The target is a phage-related protein from Bacillaceae, possibly a single domain of it.

Target sequence: MPMKIAKLNKRITFQRKTRVQDNEGNWVEGYEDAFTVWGAIEGGGSMRNPEVTIAGALGIRAPRKITIRANKQLSHDMRAICDGRIFNVLDFSYAKNSKSYIEIICDEVGING

The starting design is a 63-residue minibinder: SEEEMRDFIDNARFYIAYSEVLIRKIRKMKGLSPKKAKNLIKKLEEYIKNYEKKIRIFEKILQ

Predicted structure:
Amino acid sequence: MPMKIAKLNKRITFQRKTRVQDNEGNWVEGYEDAFTVWGAIEGGGSMRNPEVTIAGALGIRAPRKITIRANKQLSHDMRAICDGRIFNVLDFSYAKNSKSYIEIICDEVGING
Amino acid sequence: SEEEMRDFIDNARFYIAYSEVLIRKIRKMKGLSPKKAKNLIKKLEEYIKNYEKKIRIFEKILQ
């Protein structure tokens, strides 16, 4: 039976870490756009789950899942941007029963519980 | 309802994957004692097993 695939209706930009010069010539961490694709963003349901407490102690606050079509440019040093929301990539893998999609486990920046 | 059970399954699968990410991070974490790491991982594995059990029950109902 075909697996249920989330509708990919969000425009998501992935950025990679890079070094940029500041106004004083110092090299600092920055981000540059790598690619922009359609994707789905899920997670942060209404129920508090006990693993989130453990995550909080580890500095991980707002779990999200992003689903995109398989893309060879994706790497672990990236973050995702969508509609002003920022997501740090924690890990990713091919979706179960479909090598056409990648599921990305993320932490959303700036979300307080 | 069927929709509520499907929503539970989707949410549970997400938190299983999330817990697996947490386990990997704990194993790589410097400065965490091996005893504390083992206890946290054991709790996360229990949560995963509980989700998997409930998923199997709901999947049988939905068949």

The site spans a target helix bearing Pro50, Glu51, Ile54, Ala55 and Leu58, the adjoining loop residue Asn49, and strands bearing Pro63 to Lys65, Asp91 and Ile105. The binder meets it with two helices. Every structure and binding effect described here is predicted by computation rather than measured. Each round mutates the running best binder, initially the starting design.

## Round 1: K43L

Problem: Binder Lys43, on helix 2, only grazes target Ile54. What does K43L do?

Solution: It is predicted to be tolerated, and the running best stands. Leucine finds no lasting contact, suggesting a peripheral position.

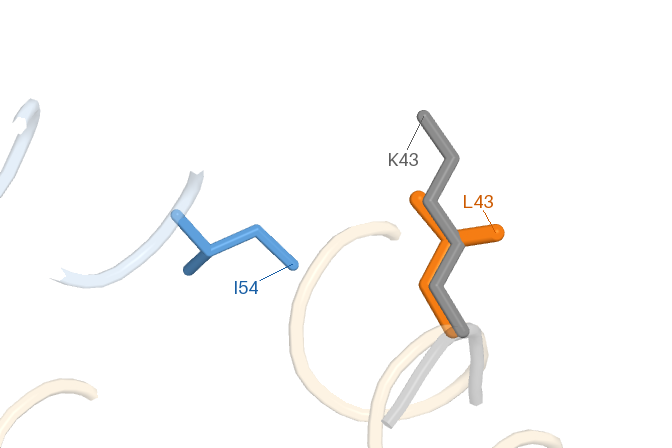
K43L near target Ile54, with the old side chain gray, the new one orange and target residues blue. The close-ups each come from a single predicted structure, whose polar contacts are dashed; the discussion ignores those that don't recur across predictions.

## Round 2: Y47I

Problem: Binder Tyr47, on helix 2, rests against target Pro50 and Glu51. How does Y47I fare?

Solution: The mutation is predicted to be neutral and is not kept. Isoleucine touches the same residues, so the ring seems dispensable.

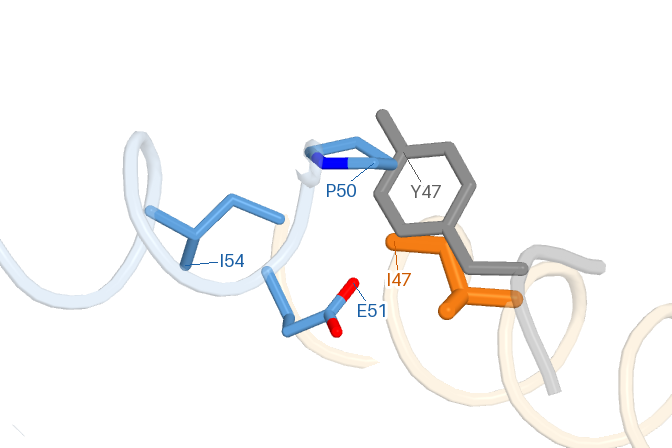
Y47I with target Pro50, Glu51 and Ile54.

## Round 3: F14Y and L40F

Problem: Binder Phe14, on helix 1, lies against target Pro63, Arg64, Lys65 and Ile105. Binder Leu40, on helix 2, meets target Ile54. What follows from F14Y with L40F?

Solution: The pair is predicted to be damaging and is dropped. No reliable pose emerges, so contacts cannot explain the loss.

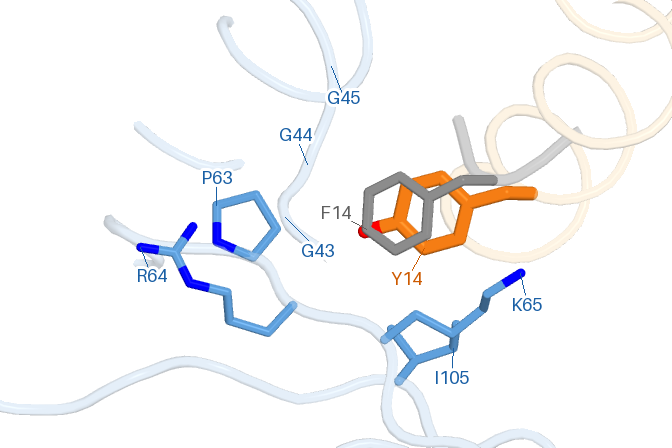
F14Y with target Gly43 to Gly45, Pro63 to Lys65 and Ile105.

## Round 4: Y47T

Problem: What if Y47T shortens binder Tyr47, which covers target Pro50 and Glu51?

Solution: This is predicted to be tolerated, but is not retained. Threonine only brushes those residues, and binder Tyr15 stops packing against target Asn49. Close packing at position 47 appears optional.

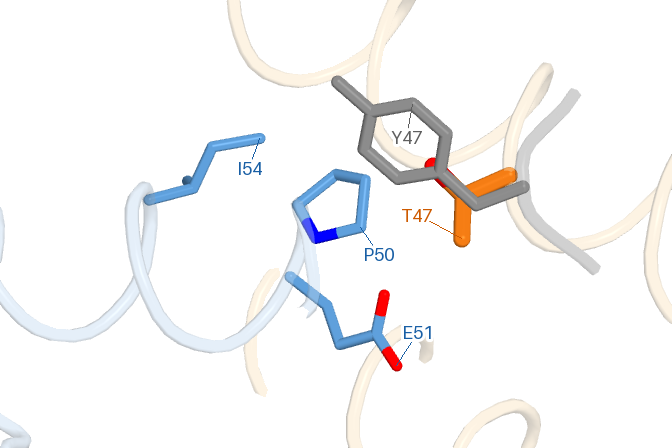
Y47T with target Pro50, Glu51 and Ile54.

## Round 5: Y18L and K25G

Problem: On helix 1, binder Tyr18 contacts target Glu51, Ala55, Ile60 and Pro63, while binder Lys25 touches target Ile60. What do Y18L and K25G do together?

Solution: They are predicted to be strongly advantageous, and both enter the running best. Leu18 sits against target Glu51 and Pro63, while Gly25 has no stable contact. Binder Phe14 reaches target Gly43 and binder Glu20 forms a salt bridge with target Lys96, though some packing elsewhere is lost. Smaller side chains may let the helix settle better, but neither mutation can be credited alone.

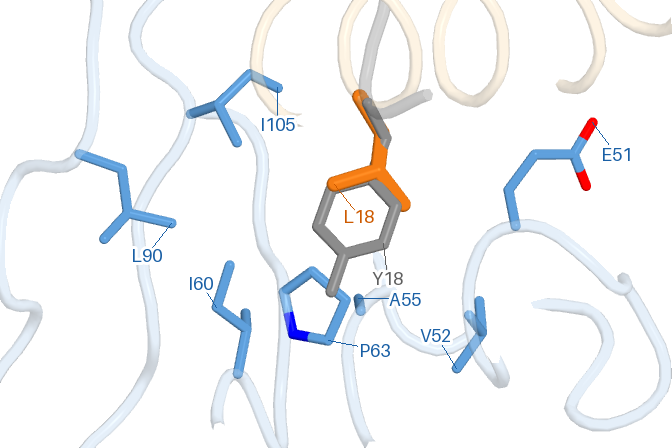
Y18L amid target residues including Glu51, Ala55, Ile60 and Pro63.

## Round 6: Y51R

Problem: Binder Tyr51, on helix 2, hydrogen-bonds to target Asn49. What is the effect of Y51R?

Solution: Predicted to be highly advantageous, it joins the running best. Arginine keeps that hydrogen bond and adds a salt bridge to target Glu51. Pairing with this acidic side chain probably explains the gain.

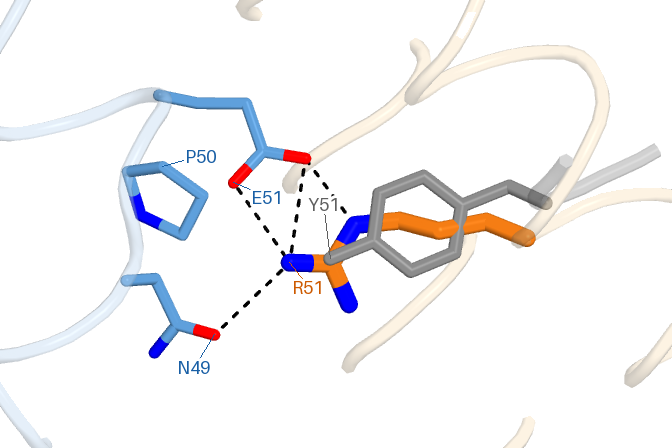
Y51R with target Asn49, Pro50 and Glu51.

## Round 7: A17E and Y47T

Problem: Binder Ala17, on helix 1, skims target Lys65, Glu103 and Ile105, and binder Tyr47 covers target Pro50 and Glu51. How do A17E and Y47T fare?

Solution: They are predicted to be tolerated, and neither is kept. Glu17 touches target Ile105 and pairs with target Lys65, but repulsion from nearby target Glu103 may cancel the benefit. Thr47 retains the packing and hydrogen-bonds to target Glu51.

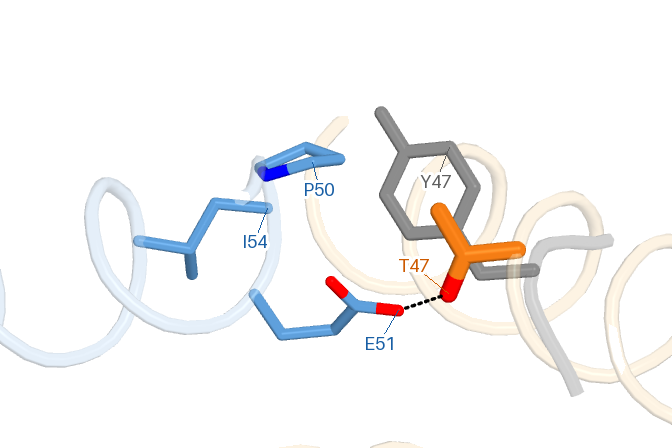
Y47T beside target Pro50, Glu51 and Ile54.

## Round 8: F14L and R51Y

Problem: Binder Phe14 covers target Gly43 and Pro63 to Lys65, while binder Arg51 bonds with target Asn49 and Glu51. What comes of F14L with R51Y?

Solution: The combination is predicted to be severely damaging and is discarded. Leu14 touches only target Lys65. Tyr51 hydrogen-bonds to target Asn49 and Glu51 but cannot form a salt bridge. Undoing round 6 could account for the loss, leaving leucine's share uncertain.

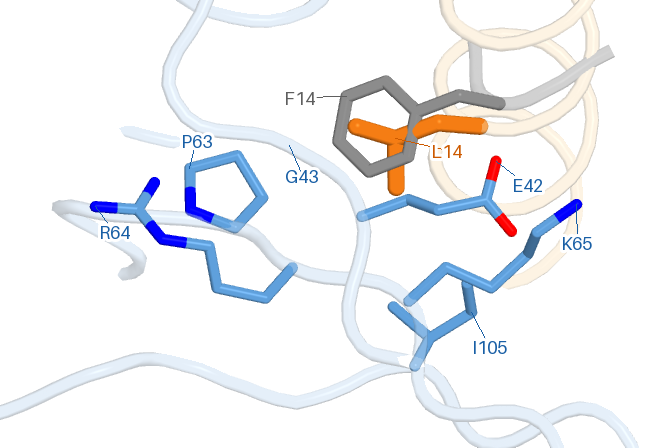
F14L amid target residues including Gly43 and Pro63 to Lys65.

## Round 9: Y15T

Problem: Binder Tyr15, on helix 1, hydrogen-bonds to the target's Ser46 backbone and Asn49, and lies against target Asn49, Glu51 and Val52. What does Y15T do?

Solution: It is predicted to be very damaging, so tyrosine stays. Threonine touches only target Glu51, and binder Arg51 loses its polar bonds. Threonine is probably too short to reach the target loop.

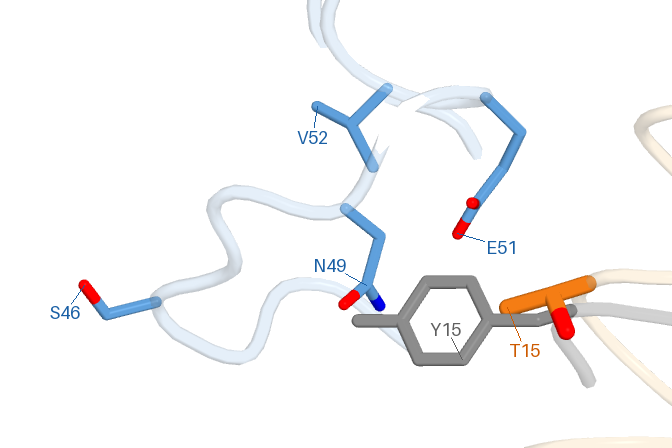
Y15T with target Ser46, Asn49, Glu51 and Val52.

## Round 10: V21L and E59D

Problem: Binder Val21, on helix 1, contacts target Asp91 and Ile105. Binder Glu59, on helix 2, has no regular target partner. What about V21L with E59D?

Solution: Together they are predicted to be damaging and are left behind. Leu21 meets target Leu90 instead, and Asp59 stays unengaged. Leucine may fit the strands less well, though its effect is not isolated.

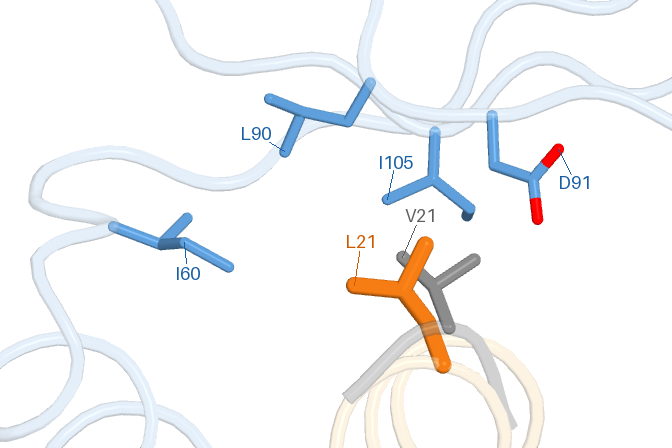
V21L with target Ile60, Leu90, Asp91 and Ile105.

## Round 11: Y15T and E59Q

Problem: Binder Tyr15 engages target Ser46, Asn49, Glu51 and Val52, whereas binder Glu59 lacks a lasting contact. How does Y15T fare alongside E59Q?

Solution: This pair is predicted to be strongly damaging and is dropped. Thr15 keeps only target Glu51, and Gln59 gains no partner. Given round 9, losing tyrosine is probably explanation enough.

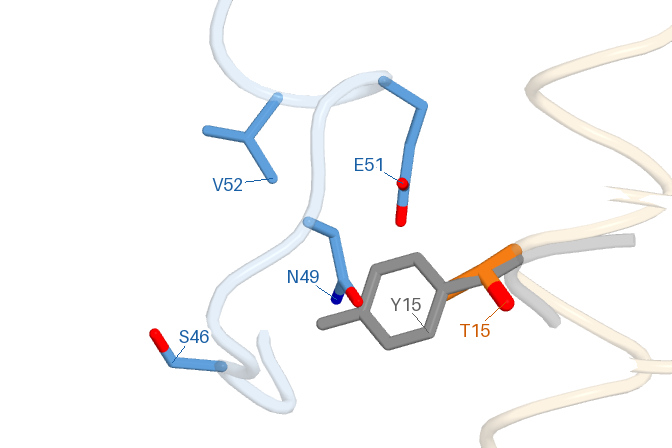
Y15T beside target Ser46, Asn49, Glu51 and Val52.

## Round 12: R51E

Problem: Binder Arg51 hydrogen-bonds to target Asn49 and pairs with target Glu51. What follows from R51E?

Solution: The charge reversal is predicted to be severely damaging, so arginine remains. The new glutamate holds no stable contact, the pose moves, and binder Tyr15 loses target Asn49. Repulsion from target Glu51 is a likely cause.

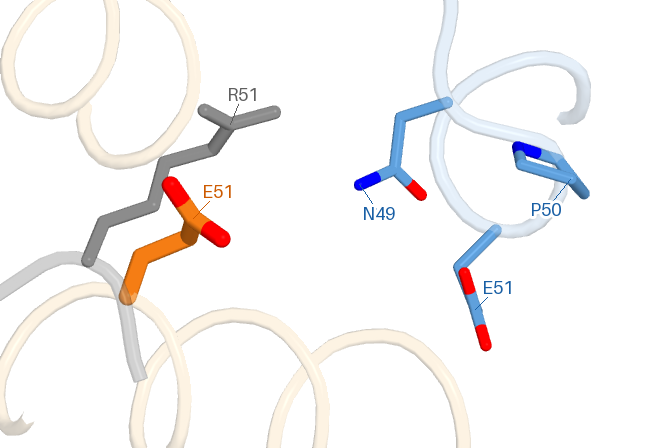
R51E with target Asn49, Pro50 and Glu51.

## Round 13: F14V

Problem: Binder Phe14 spans target Gly43 and Pro63 to Lys65. What does F14V change?

Solution: Valine is predicted to be highly damaging and is not kept. It reaches only target Pro63 and Arg64. The binder shifts, and its Tyr15 trades target Asn49 and Val52 for Met47 and Pro63. The broad phenyl ring may hold the helix in register.

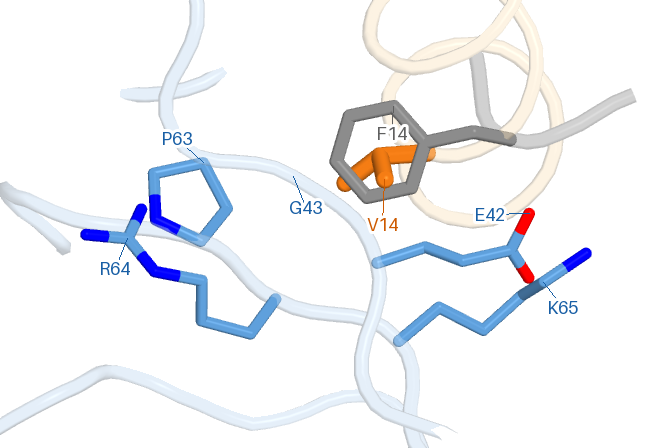
F14V with target Glu42, Gly43 and Pro63 to Lys65.

## Round 14: R6A and L22I

Problem: On helix 1, binder Arg6 has no persistent target contact, and binder Leu22 touches target Ala55. How do R6A and L22I fare?

Solution: They are predicted to be very damaging and are discarded. With no dependable pose, the cause stays open. Isoleucine's branching near the backbone might matter, but so might losing arginine.

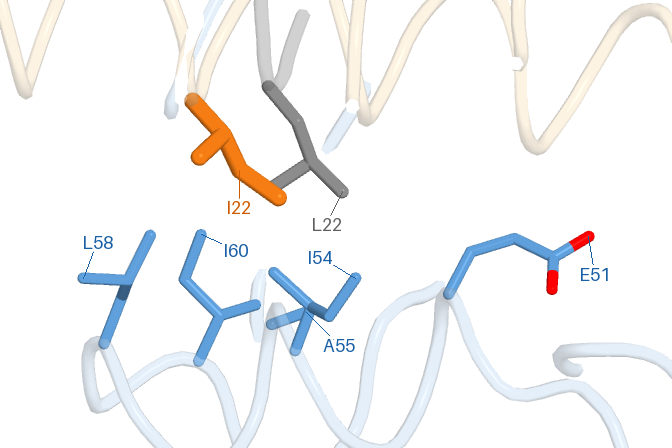
L22I with target Glu51, Ile54, Ala55, Leu58 and Ile60.

## Round 15: E52D

Problem: Binder Glu52, on helix 2, makes no sustained target contact. What does E52D do?

Solution: It is predicted to be tolerated, leaving the running best unchanged. Aspartate keeps the charge and is equally unengaged, which probably explains the result.

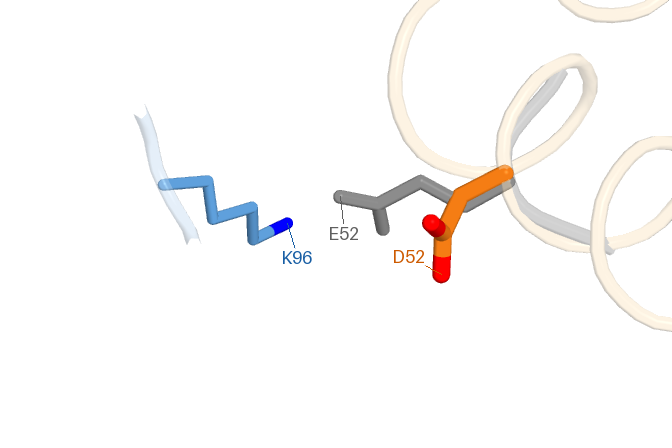
E52D with target Lys96.

## Round 16: I26Q

Problem: Binder Ile26, on helix 1, leans on target Leu58. What is the effect of I26Q?

Solution: Predicted to be strongly damaging, it is dropped. The binder repositions, with Gln26 merely grazing target Asp91 and binder Tyr15 losing its hydrogen bond to target Asn49. A polar amide probably suits the hydrophobic patch poorly.

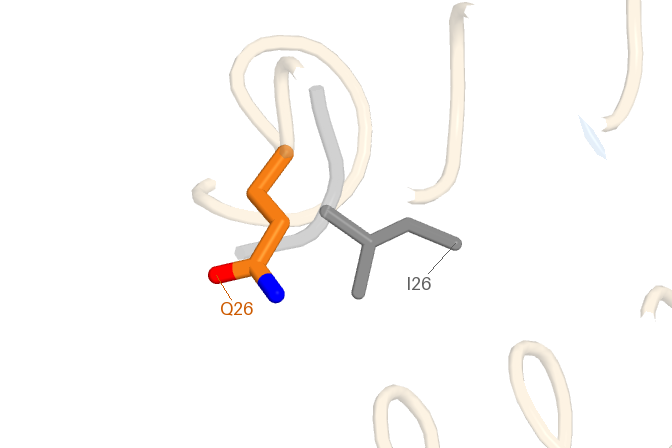
I26Q, with the old binder laid onto the new pose and no target residue near enough to draw.

## Round 17: F14Y and Y15H

Problem: Binder Phe14 covers target Gly43 and Pro63 to Lys65, and binder Tyr15 engages target Ser46, Asn49, Glu51 and Val52. What comes of F14Y with Y15H?

Solution: The pair is predicted to be severely damaging and is not retained. Tyr14 keeps the packing and hydrogen-bonds to the target's Pro63 backbone. His15 bonds to target Asn49 and Glu51 but misses Ser46 and Val52, and binder Arg51 loses its salt bridge. These losses may outweigh the new bonds, though neither mutation is isolated.

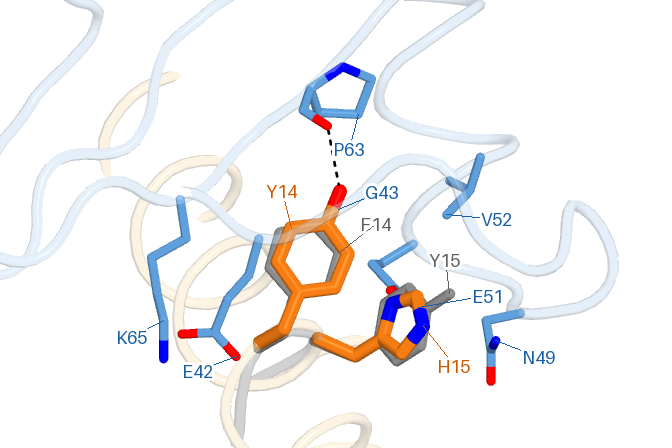
F14Y and Y15H amid target residues including Gly43, Asn49, Glu51 and Pro63.

## Round 18: L44K

Problem: Binder Leu44, on helix 2, sits against target Ile54. How does L44K fare?

Solution: It is predicted to be highly damaging, so leucine stays. Lysine still touches target Ile54 and forms a salt bridge with target Glu51, but the pose moves. Binder Phe14 loses target Gly43, and binder Tyr15 loses target Val52 and its hydrogen bond to target Asn49. The new charge pair may pull the binder out of place.

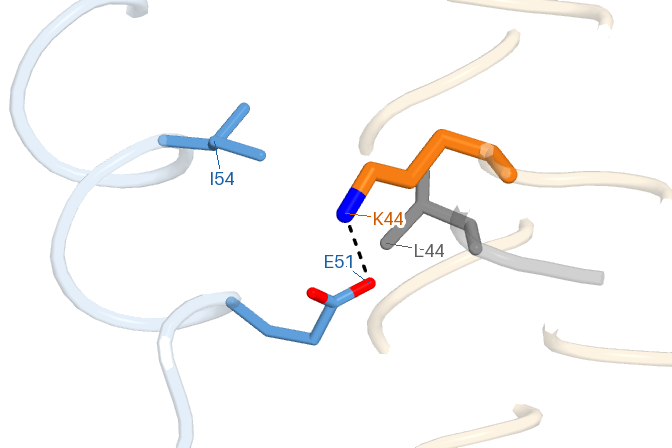
L44K with target Glu51 and Ile54.

## Round 19: F14L and R51F

Problem: Binder Phe14 lies across target Gly43 and Pro63 to Lys65, and binder Arg51 engages target Asn49 and Glu51. What do F14L and R51F do?

Solution: Together they are predicted to be very damaging and are dropped. Leu14 retains only target Arg64 and Lys65, Phe51 has no stable partner, and binder Tyr15 loses its hydrogen bond to target Asn49. Reduced packing and lost polar bonds may both contribute.

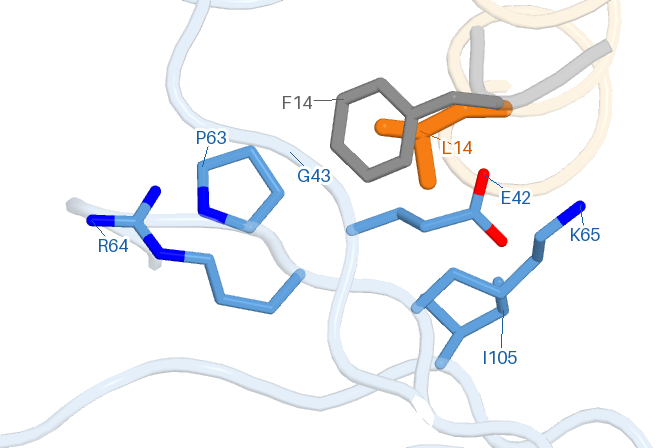
F14L beside target residues including Gly43 and Pro63 to Lys65.

## What the target wants

The best design overall carries Y18L, K25G and Y51R, which together are predicted to be strongly advantageous over the start.

Final sequence: SEEEMRDFIDNARFYIALSEVLIRGIRKMKGLSPKKAKNLIKKLEEYIKNREKKIRIFEKILQ

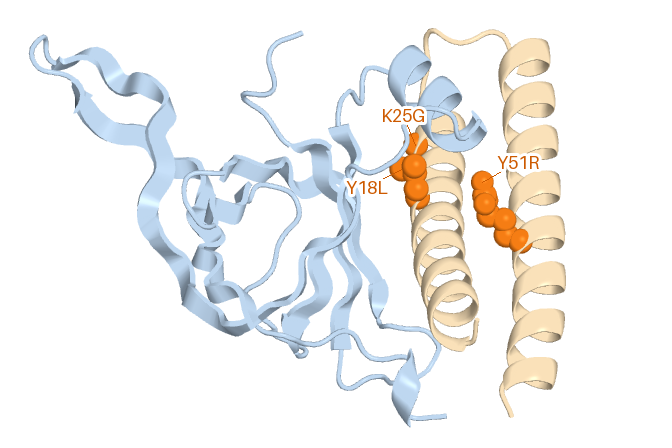
The final complex, with the target pale blue, the binder pale orange and side chains that differ from the start as orange spheres.

The predictions favor an interface built on binder positions 14, 15 and 51. Phenylalanine at 14 spreads over target Gly43 and Pro63 to Lys65, tyrosine at 15 reaches target Ser46 and Asn49, and arginine at 51 bonds to target Asn49 while complementing target Glu51. They also favor leucine at 18 with glycine at 25, known only as a pair.

Along the target helix, the preference is for hydrophobic side chains, with binder Ile26 on target Leu58 and binder Leu44 on target Ile54. Support for binder Val21, Leu22 and Leu40 is less direct, coming from paired mutations. Binder Glu20 and Arg24 form modelled salt bridges with target Lys96 and Asp91, but their importance is untested. Binder positions 17, 43, 47 and 52 accept the substitutions tried.

The predictions argue against small side chains at binder positions 14 and 15, negative charge at 51, and polar or charged replacements at 26 and 44. An added hydrogen bond or salt bridge appears to be a poor trade when it disturbs the contacts around target Asn49 and Glu51.